# Substitutions in a nanobody directed at a molybdopterin synthase sulfur carrier subunit

An arginine, one helical turn from a glutamate and close to several aliphatic side chains, marked the site studied on the molybdopterin synthase sulfur carrier subunit from Basidiomycota. Variants of a nanobody (VHH) against this site were each compared with the running best. All structures and effects on binding described here were computed rather than measured.

Target sequence: MSNGTPSVRVLYFASARTTIGHSSETISLPTTPFPLASLITLIANKYSSRGAEAVLRTCRWSVDNTLIEIDELIEWTLHGREEVAAIPPVSGG

Starting nanobody: QLQLVESGGGLVQAGGSMRLSCAASRNVEFLTMGWHRQAPGKQRELVARIDLDSTDYADSVKGRFTISRDNTKNTVYLQMNSLKVEDTAVYYCAADLIGVDGHYWGQGTQVTVSS

The predicted pose of the binder on its target:
């Protein structure tokens, strides 16, 4: 049976992948349009027992290969079928 | 943009109660929301935090303060009971944006507890 709820694919790199425990997942959007900032909050809450909030605060985020500026996270909206990437900083920082 | 407007502050006697409200300009159900306070000469401190699954409180207010929200009104509340003089502060509503190291803040509402 087809699920009519929109969803996005989330990719986790480097320390985000390590902390969360897998490299990707599909996340259903509770509403559309859905702010990227709210998706990040859902992810942090989902993996709170693994302490994900700390690594996620260090990440840059991309949507469909577009790197999203930090001050645009609440304004940027998702509609379903996007690919979202959590990109932690390189080591040494 | 997200705007947060606090209300409900004022003067109250020690031992009294007060409820603060934080009206948000948009739905905040899927954001981490909180109340912070700043007493004169002190740094702003987290008082209470609410997200979809849980609430959390500073030790100094546990058992006395309750954070809640009404998503149909885009409003977050702080019920403050058994107030003490040391609760005197400006109280700020905040949205914690995990993807940035920062918060959206309201302008604050003064709470003054007199002995």
């Amino acid at each position: 049976m087809s699920n009519g709820t929109p969803s996005v694919r989330v990719l986790y790199f480097a320390s985000a992948r390590t902390t969360i425990g897998h490299s990707s997942e599909t996340i259903s959007l509770p509403t559309t349009p859905f702010p990227l900032a709210s998706l990040i909050t859902l992810i942090a809450n989902k993996y709170s027992s693994r302490g994900a909030e700390a690594v996620l605060r260090t990440c840059r985020w991309s949507v469909d290969n577009t790197l999203i500026e930090i001050d645009e996270l609440i304004e940027w909206t998702l509609h379903g079928r996007e690919e979202v990437a959590a990109i932690p900083p390189v080591s040494g920082g | 943009q997200l705007q947060l407007v606090e209300s409900g502050g004022g003067l109250v006697q020690a031992g009294g109660s007060m409820r603060l409200s934080c009206a948000a300009s948009r739905n905040v159900e899927f954001l981490t929301m909180g109340w912070h306070r700043q007493a004169p000469g002190k740094q702003r401190e987290l008082v209470a935090r609410i997200d979809l699954d849980s609430t959390d409180y500073a030790d100094s207010v546990k058992g006395r303060f309750t954070i809640s929200r009404d998503n149909t009104k885009n409003t977050v509340y702080l019920q403050m009971n058994s107030l003490k003089v040391e609760d005197t502060a400006v109280y700020y509503c905040a949205a914690d944006l995990i993807g940035v190291d920062g918060h959206y803040w309201g302008q604050g509402t003064q709470v003054t507890v007199s002995s």

Numbering is sequential along each chain and follows no antibody scheme. In the starting model, the binder's CDR1 lay against target P30, F34, A37, S38 and L42, while its CDR3 reached the helices bearing I40, R57 and L73. Binder R49 and D96 formed salt bridges with target E53 and R57, respectively, and the binder's N-terminus met target I74 and E75.

1. The first round substituted F to Y at position 30 in CDR1, where the phenylalanine had rested against target P30, F34 and L42. The net result was improved predicted binding, and the variant became the running best. The tyrosine kept target P30 and F34, exchanged L42 for S38, and made a backbone hydrogen bond to S38. It probably preserved the aromatic packing while better suiting the polar edge of this patch.

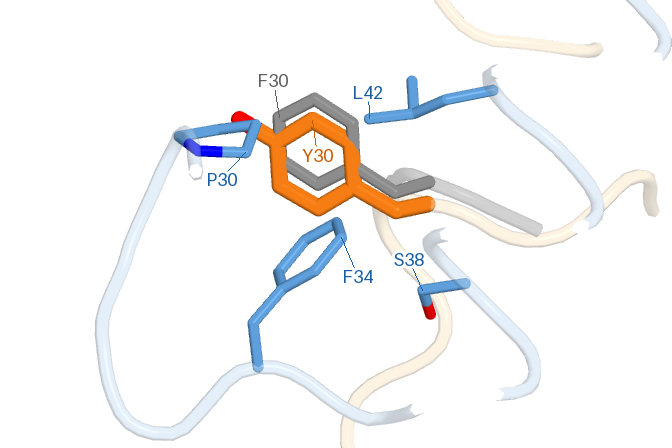
F to Y at position 30, with the old side chain in gray, the new one in orange, and target P30, F34, S38 and L42 in blue. Only one of the repeated predictions is pictured each time, with dashes for its possible hydrogen bonds; the discussion ignores those that don't recur across predictions.

2. This round combined T to G at position 32 in CDR1 with three CDR3 substitutions: G to A at position 99, V to I at position 100 and G to Y at position 102. Binder T32 had grazed target T41, G99 had grazed target I40 and L73, V100 had packed against target I70 and L73, and G102 had lacked a consistent partner. Applied to the running best, the set strongly disfavored predicted binding and was dropped. The variant could not be placed reliably, and no single substitution could be blamed.

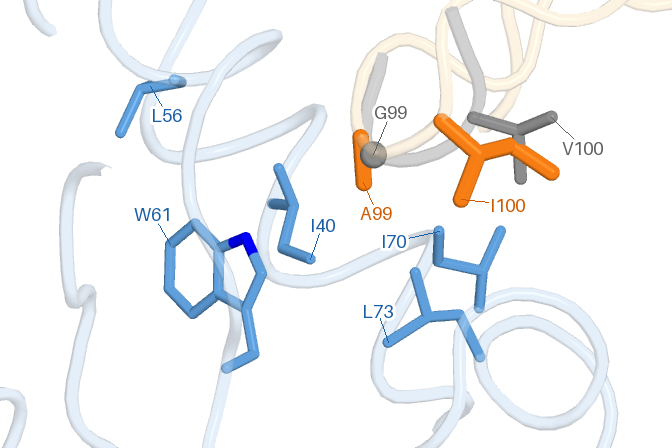
G to A at position 99 and V to I at position 100, with target I40, L56, W61, I70 and L73.

3. The substitution D to F at position 101 replaced a CDR3 aspartate in slight contact with target R57. Predicted affinity registered a steep drop, and the aspartate stayed. No dependable binding geometry emerged, although a bulky nonpolar ring may have been a poor replacement for a small polar group beside the arginine.

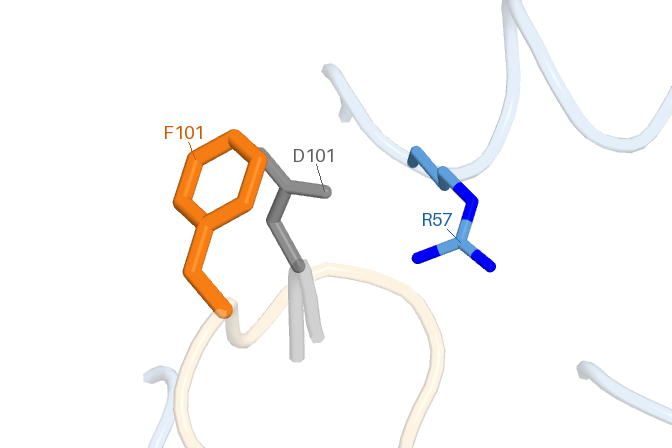
D to F at position 101, beside target R57.

4. Four substitutions came together: R to K at position 26 and Y to A at position 30 in CDR1, D to F at position 51 in CDR2, and G to K at position 99 in CDR3. Binder R26 had engaged target I74 through packing and a hydrogen bond to its backbone, and target E75 through a salt bridge. Binder Y30 had covered target P30, F34 and S38, while D51 had brushed target N45, and G99 target I40 and L73. With the binder so modified, its computed affinity fell, and the set was discarded. The modelled complex was too uncertain to assign a cause.

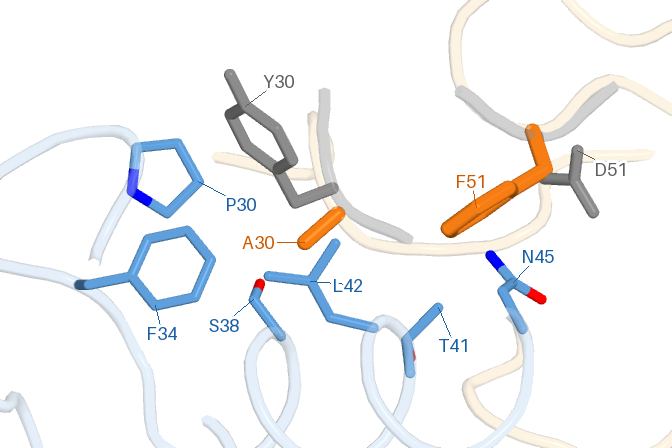
Y to A at position 30 and D to F at position 51, laid onto the earlier pose with target P30, F34, S38, T41, L42 and N45.

5. On its own, Y to T at position 30 replaced the ring lying against target P30, F34 and S38. The upshot was much poorer predicted binding, so the tyrosine remained. New contacts could not be established, but threonine also carries a hydroxyl, which suggested that the broad aromatic surface was what this patch required.

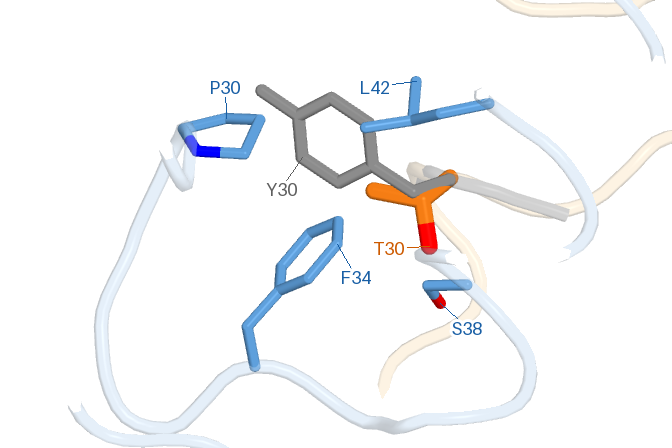
Y to T at position 30, superimposed on the earlier pose with target P30, F34, S38 and L42.

6. In CDR3, V to A at position 100 shortened the side chain packed against target I70 and L73. Introduced into the running best, it strongly favored predicted binding and was carried forward. Alanine only skimmed those residues, while binder D101 gained packing and a salt bridge with target R57, and binder I98 lost its packing with target A44. The smaller residue may have let the loop settle closer to the arginine.

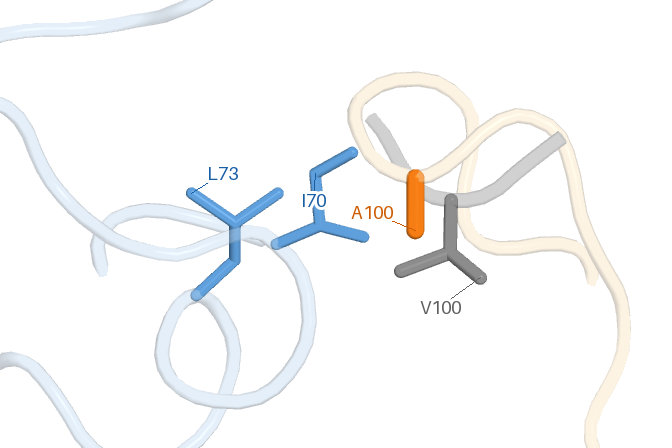
V to A at position 100, with target I70 and L73.

7. The substitution L to S at position 31 altered a CDR1 residue that had leaned on target A37. Computed affinity was flagged as sharply lower, and the leucine was retained. No trustworthy arrangement of the complex was obtained. Serine was presumably too short and polar to cover the alanine's methyl group.

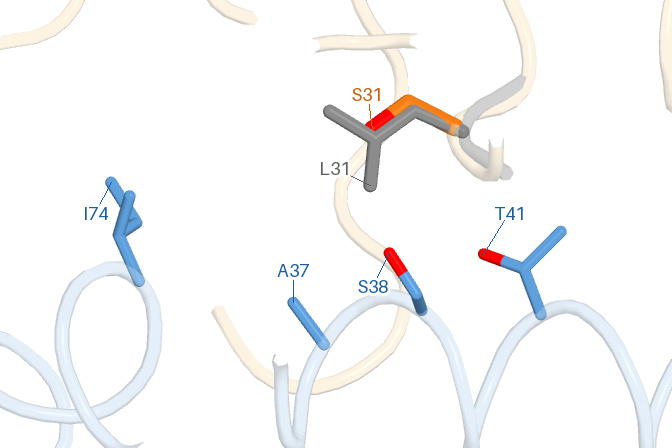
L to S at position 31, with target A37, S38, T41 and I74.

8. In this round, I to D at position 98 changed the CDR3 residue nestled among target I40, E53, L56 and R57. Through this modification the binder's expected affinity fell steeply, and the isoleucine stayed. The variant's placement was unresolved, but a carboxylate here would probably have sacrificed nonpolar packing and brought a like charge near target E53.

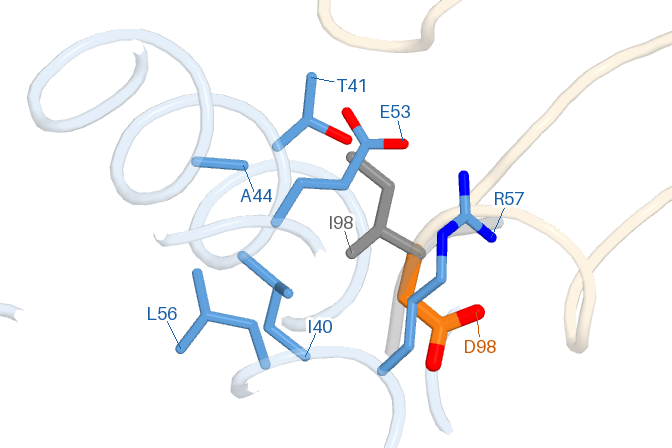
I to D at position 98, laid onto the earlier pose with target I40, T41, A44, E53, L56 and R57.

9. The leucine against target A37 was varied again, by L to T at position 31. The bottom line was far poorer predicted binding, leaving the running best unchanged. Threonine made only glancing contact with target S38, and binder R26 lost its hydrogen bond to the backbone of target I74. As with serine, a short polar side chain seemed unable to replace leucine's hydrophobic reach.

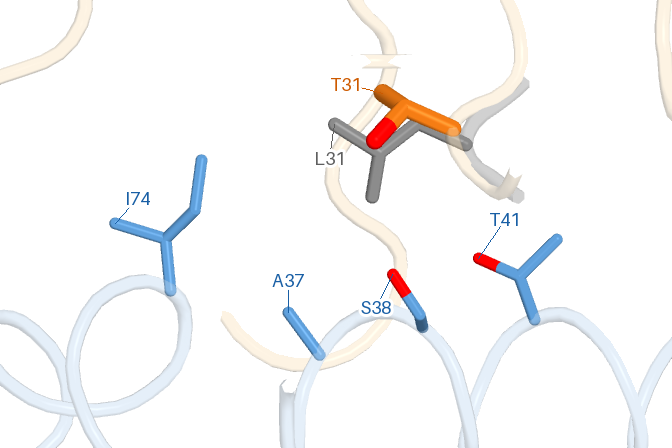
L to T at position 31, with target A37, S38, T41 and I74.

10. The substitution L to I at position 97 reshaped a CDR3 residue in light contact with target R57 and I74. Applied to the running best, it favored predicted binding and was adopted. Isoleucine touched the same residues lightly and also grazed target A37, while binder I98 ceased packing against target L56. These contacts did not explain the gain.

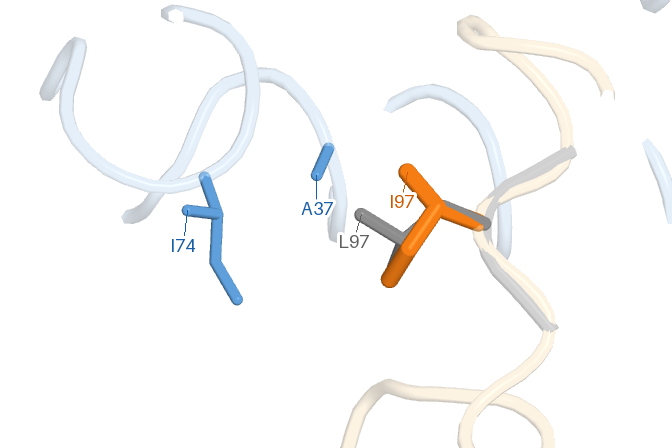
L to I at position 97, with target A37 and I74.

11. In CDR2, R to G at position 49 removed an arginine that had formed a salt bridge with target E53 while lying near the like charge of target R57. Modelled affinity registered a large decline, and the substitution was rejected. Glycine made no persistent contact, although binder I98 regained target L56. Losing both the positive charge and the bulk of the side chain may have been responsible, perhaps with added backbone flexibility.

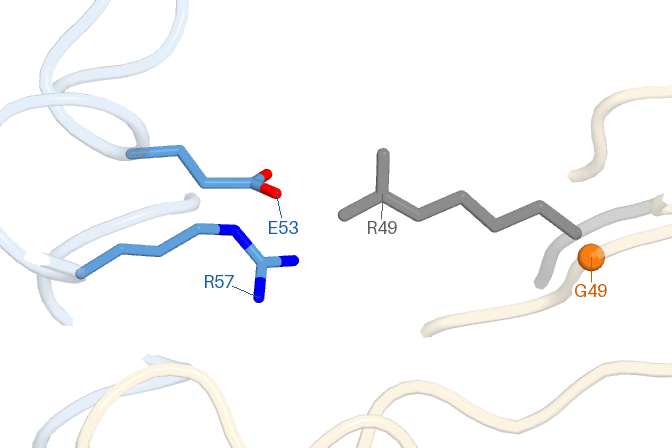
R to G at position 49, with target E53 and R57.

12. This round spanned all three CDRs, with T to P at position 32, R to K at position 49, D to V at position 51 and D to N at position 101. Binder T32 and D51 had brushed target T41 and N45, respectively, while binder R49 and D101 had paired with target E53 and R57. With these modifications the binder's predicted affinity rose, and all four were kept. Binder P32 packed against target T41, V51 grazed target T41 and N45, K49 had no stable partner, and N101 stayed against target R57 without a salt bridge. Binder Y30 gained packing with target S38 and a backbone hydrogen bond to T41, and binder I98 recovered target L56. A closer fit around T41 may have outweighed the lost salt bridges, but no substitution could be credited alone.

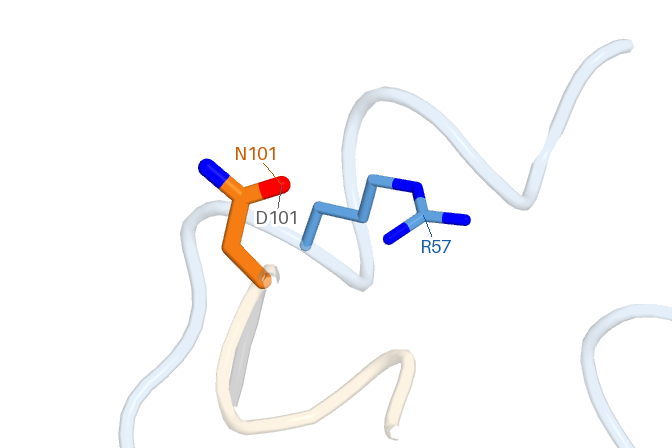
D to N at position 101, beside target R57.

13. The substitution E to Q at position 29 neutralized a CDR1 residue with no lasting target contact. On balance, predicted binding was essentially unaffected, and the glutamate remained. Glutamine likewise found no partner, suggesting that charge mattered little here.

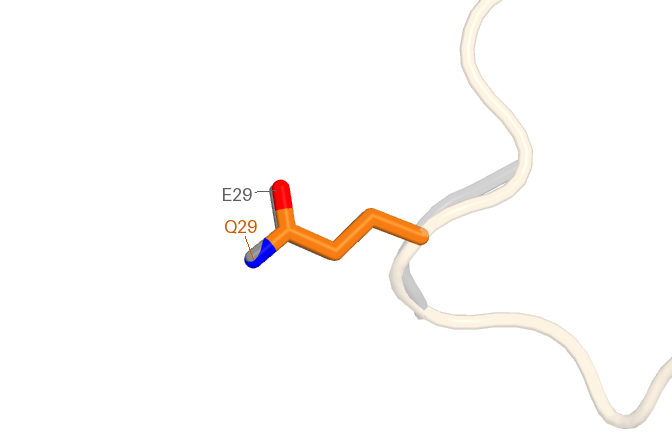
E to Q at position 29, with no target residue near enough to be drawn.

14. In CDR3, I to H at position 97 replaced a residue that had lightly touched target A37, R57 and I74. Made in the running best, it strongly disfavored predicted binding and was not kept. Histidine packed against target A37, L73 and I74, and binder Y104 gained packing with target I74 as binder R26 lost it. Despite the closer contact, a polar ring probably suited this aliphatic surface less well than leucine or isoleucine.

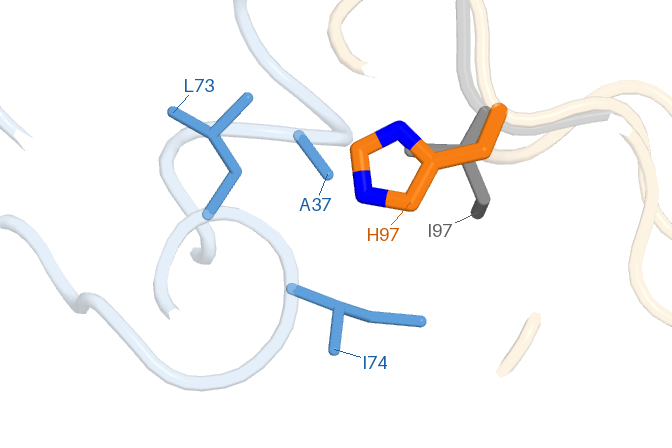
I to H at position 97, with target A37, L73 and I74.

15. The substitution L to E at position 52 changed a CDR2 residue resting on target L42 and N45. Computed affinity was flagged as lower, so the leucine stayed. Glutamate scarcely reached either residue, and binder Y30 lost its backbone hydrogen bonds to target S38 and T41. A charge beside target L42 may have loosened both this contact and the neighboring CDR1.

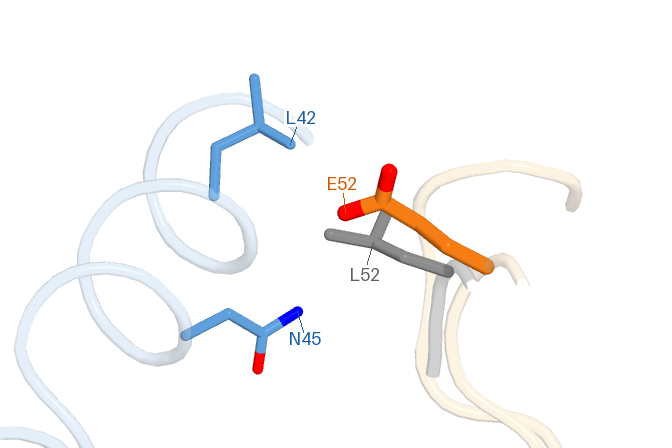
L to E at position 52, with target L42 and N45.

16. In this round, Y to V at position 104 altered a CDR3 residue in marginal contact with target I74. With the binder thus modified, its predicted affinity held about steady, and the tyrosine was retained. Valine made similarly slight contact, while binder I97 gained packing with target I74. The ring therefore appeared to contribute little.

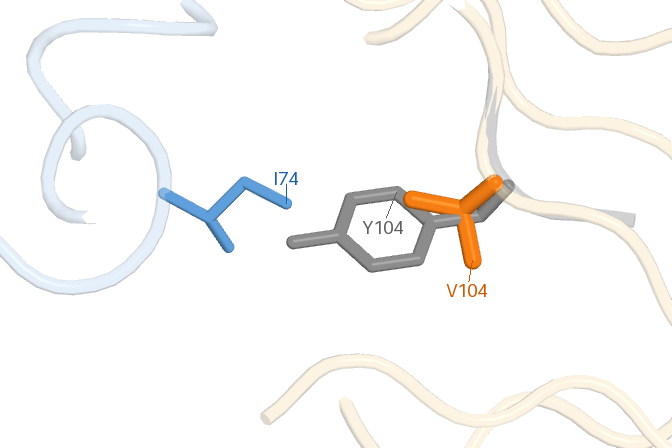
Y to V at position 104, beside target I74.

17. The substitution L to S at position 31 recurred in the updated running best, where leucine still lay against target A37. The result was again much poorer predicted binding, and the variant was set aside. Serine only grazed target T41. Binder Y30 lost its backbone hydrogen bonds to target S38 and T41, and binder R26 its packing with target I74, although binder I98 and Y104 gained packing with target T41 and I74, respectively. The leucine probably helped to seat CDR1 as a whole.

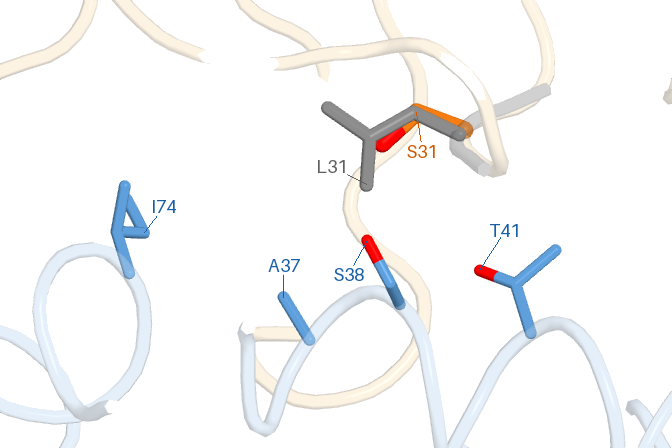
L to S at position 31, with target A37, S38, T41 and I74.

The best design overall arose in round 12 and was predicted, with a confidently modelled interface, to bind far better than the start. It carried Y30, P32, K49, V51, I97, A100 and N101 in place of the starting residues.

Final nanobody: QLQLVESGGGLVQAGGSMRLSCAASRNVEYLPMGWHRQAPGKQRELVAKIVLDSTDYADSVKGRFTISRDNTKNTVYLQMNSLKVEDTAVYYCAADIIGANGHYWGQGTQVTVSS

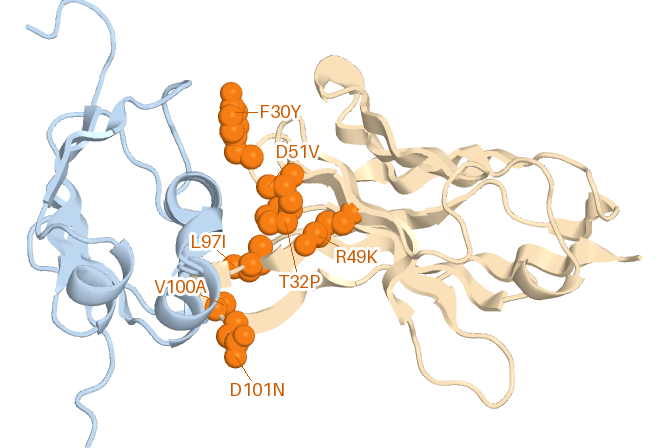
The final complex, with the target in pale blue, the binder in pale orange, and side chains that differ from the start as orange spheres.

For this target, the predictions favored a largely hydrophobic interface carried by binder positions 30, 31, 52 and 98. They called for an aromatic residue at 30, preferably tyrosine, over target P30, F34, S38 and L42, with leucines at 31 against target A37 and at 52 against target L42 and N45. Isoleucine at 98 suited the space among target I40, E53, L56 and R57, supported by isoleucine at 97 and a small alanine at 100. Binder Q1, L2 and R26 at target I74 and E75, and the salt bridge from binder D96 to target R57, persisted but were never tested singly. Proline at 32, lysine at 49, valine at 51 and asparagine at 101 were favored only as a group, whereas positions 29 and 104 tolerated the changes tried. The predictions disfavored small residues at 30, short polar ones at 31, glycine at 49, acidic residues at 52 or 98, histidine at 97 and phenylalanine at 101.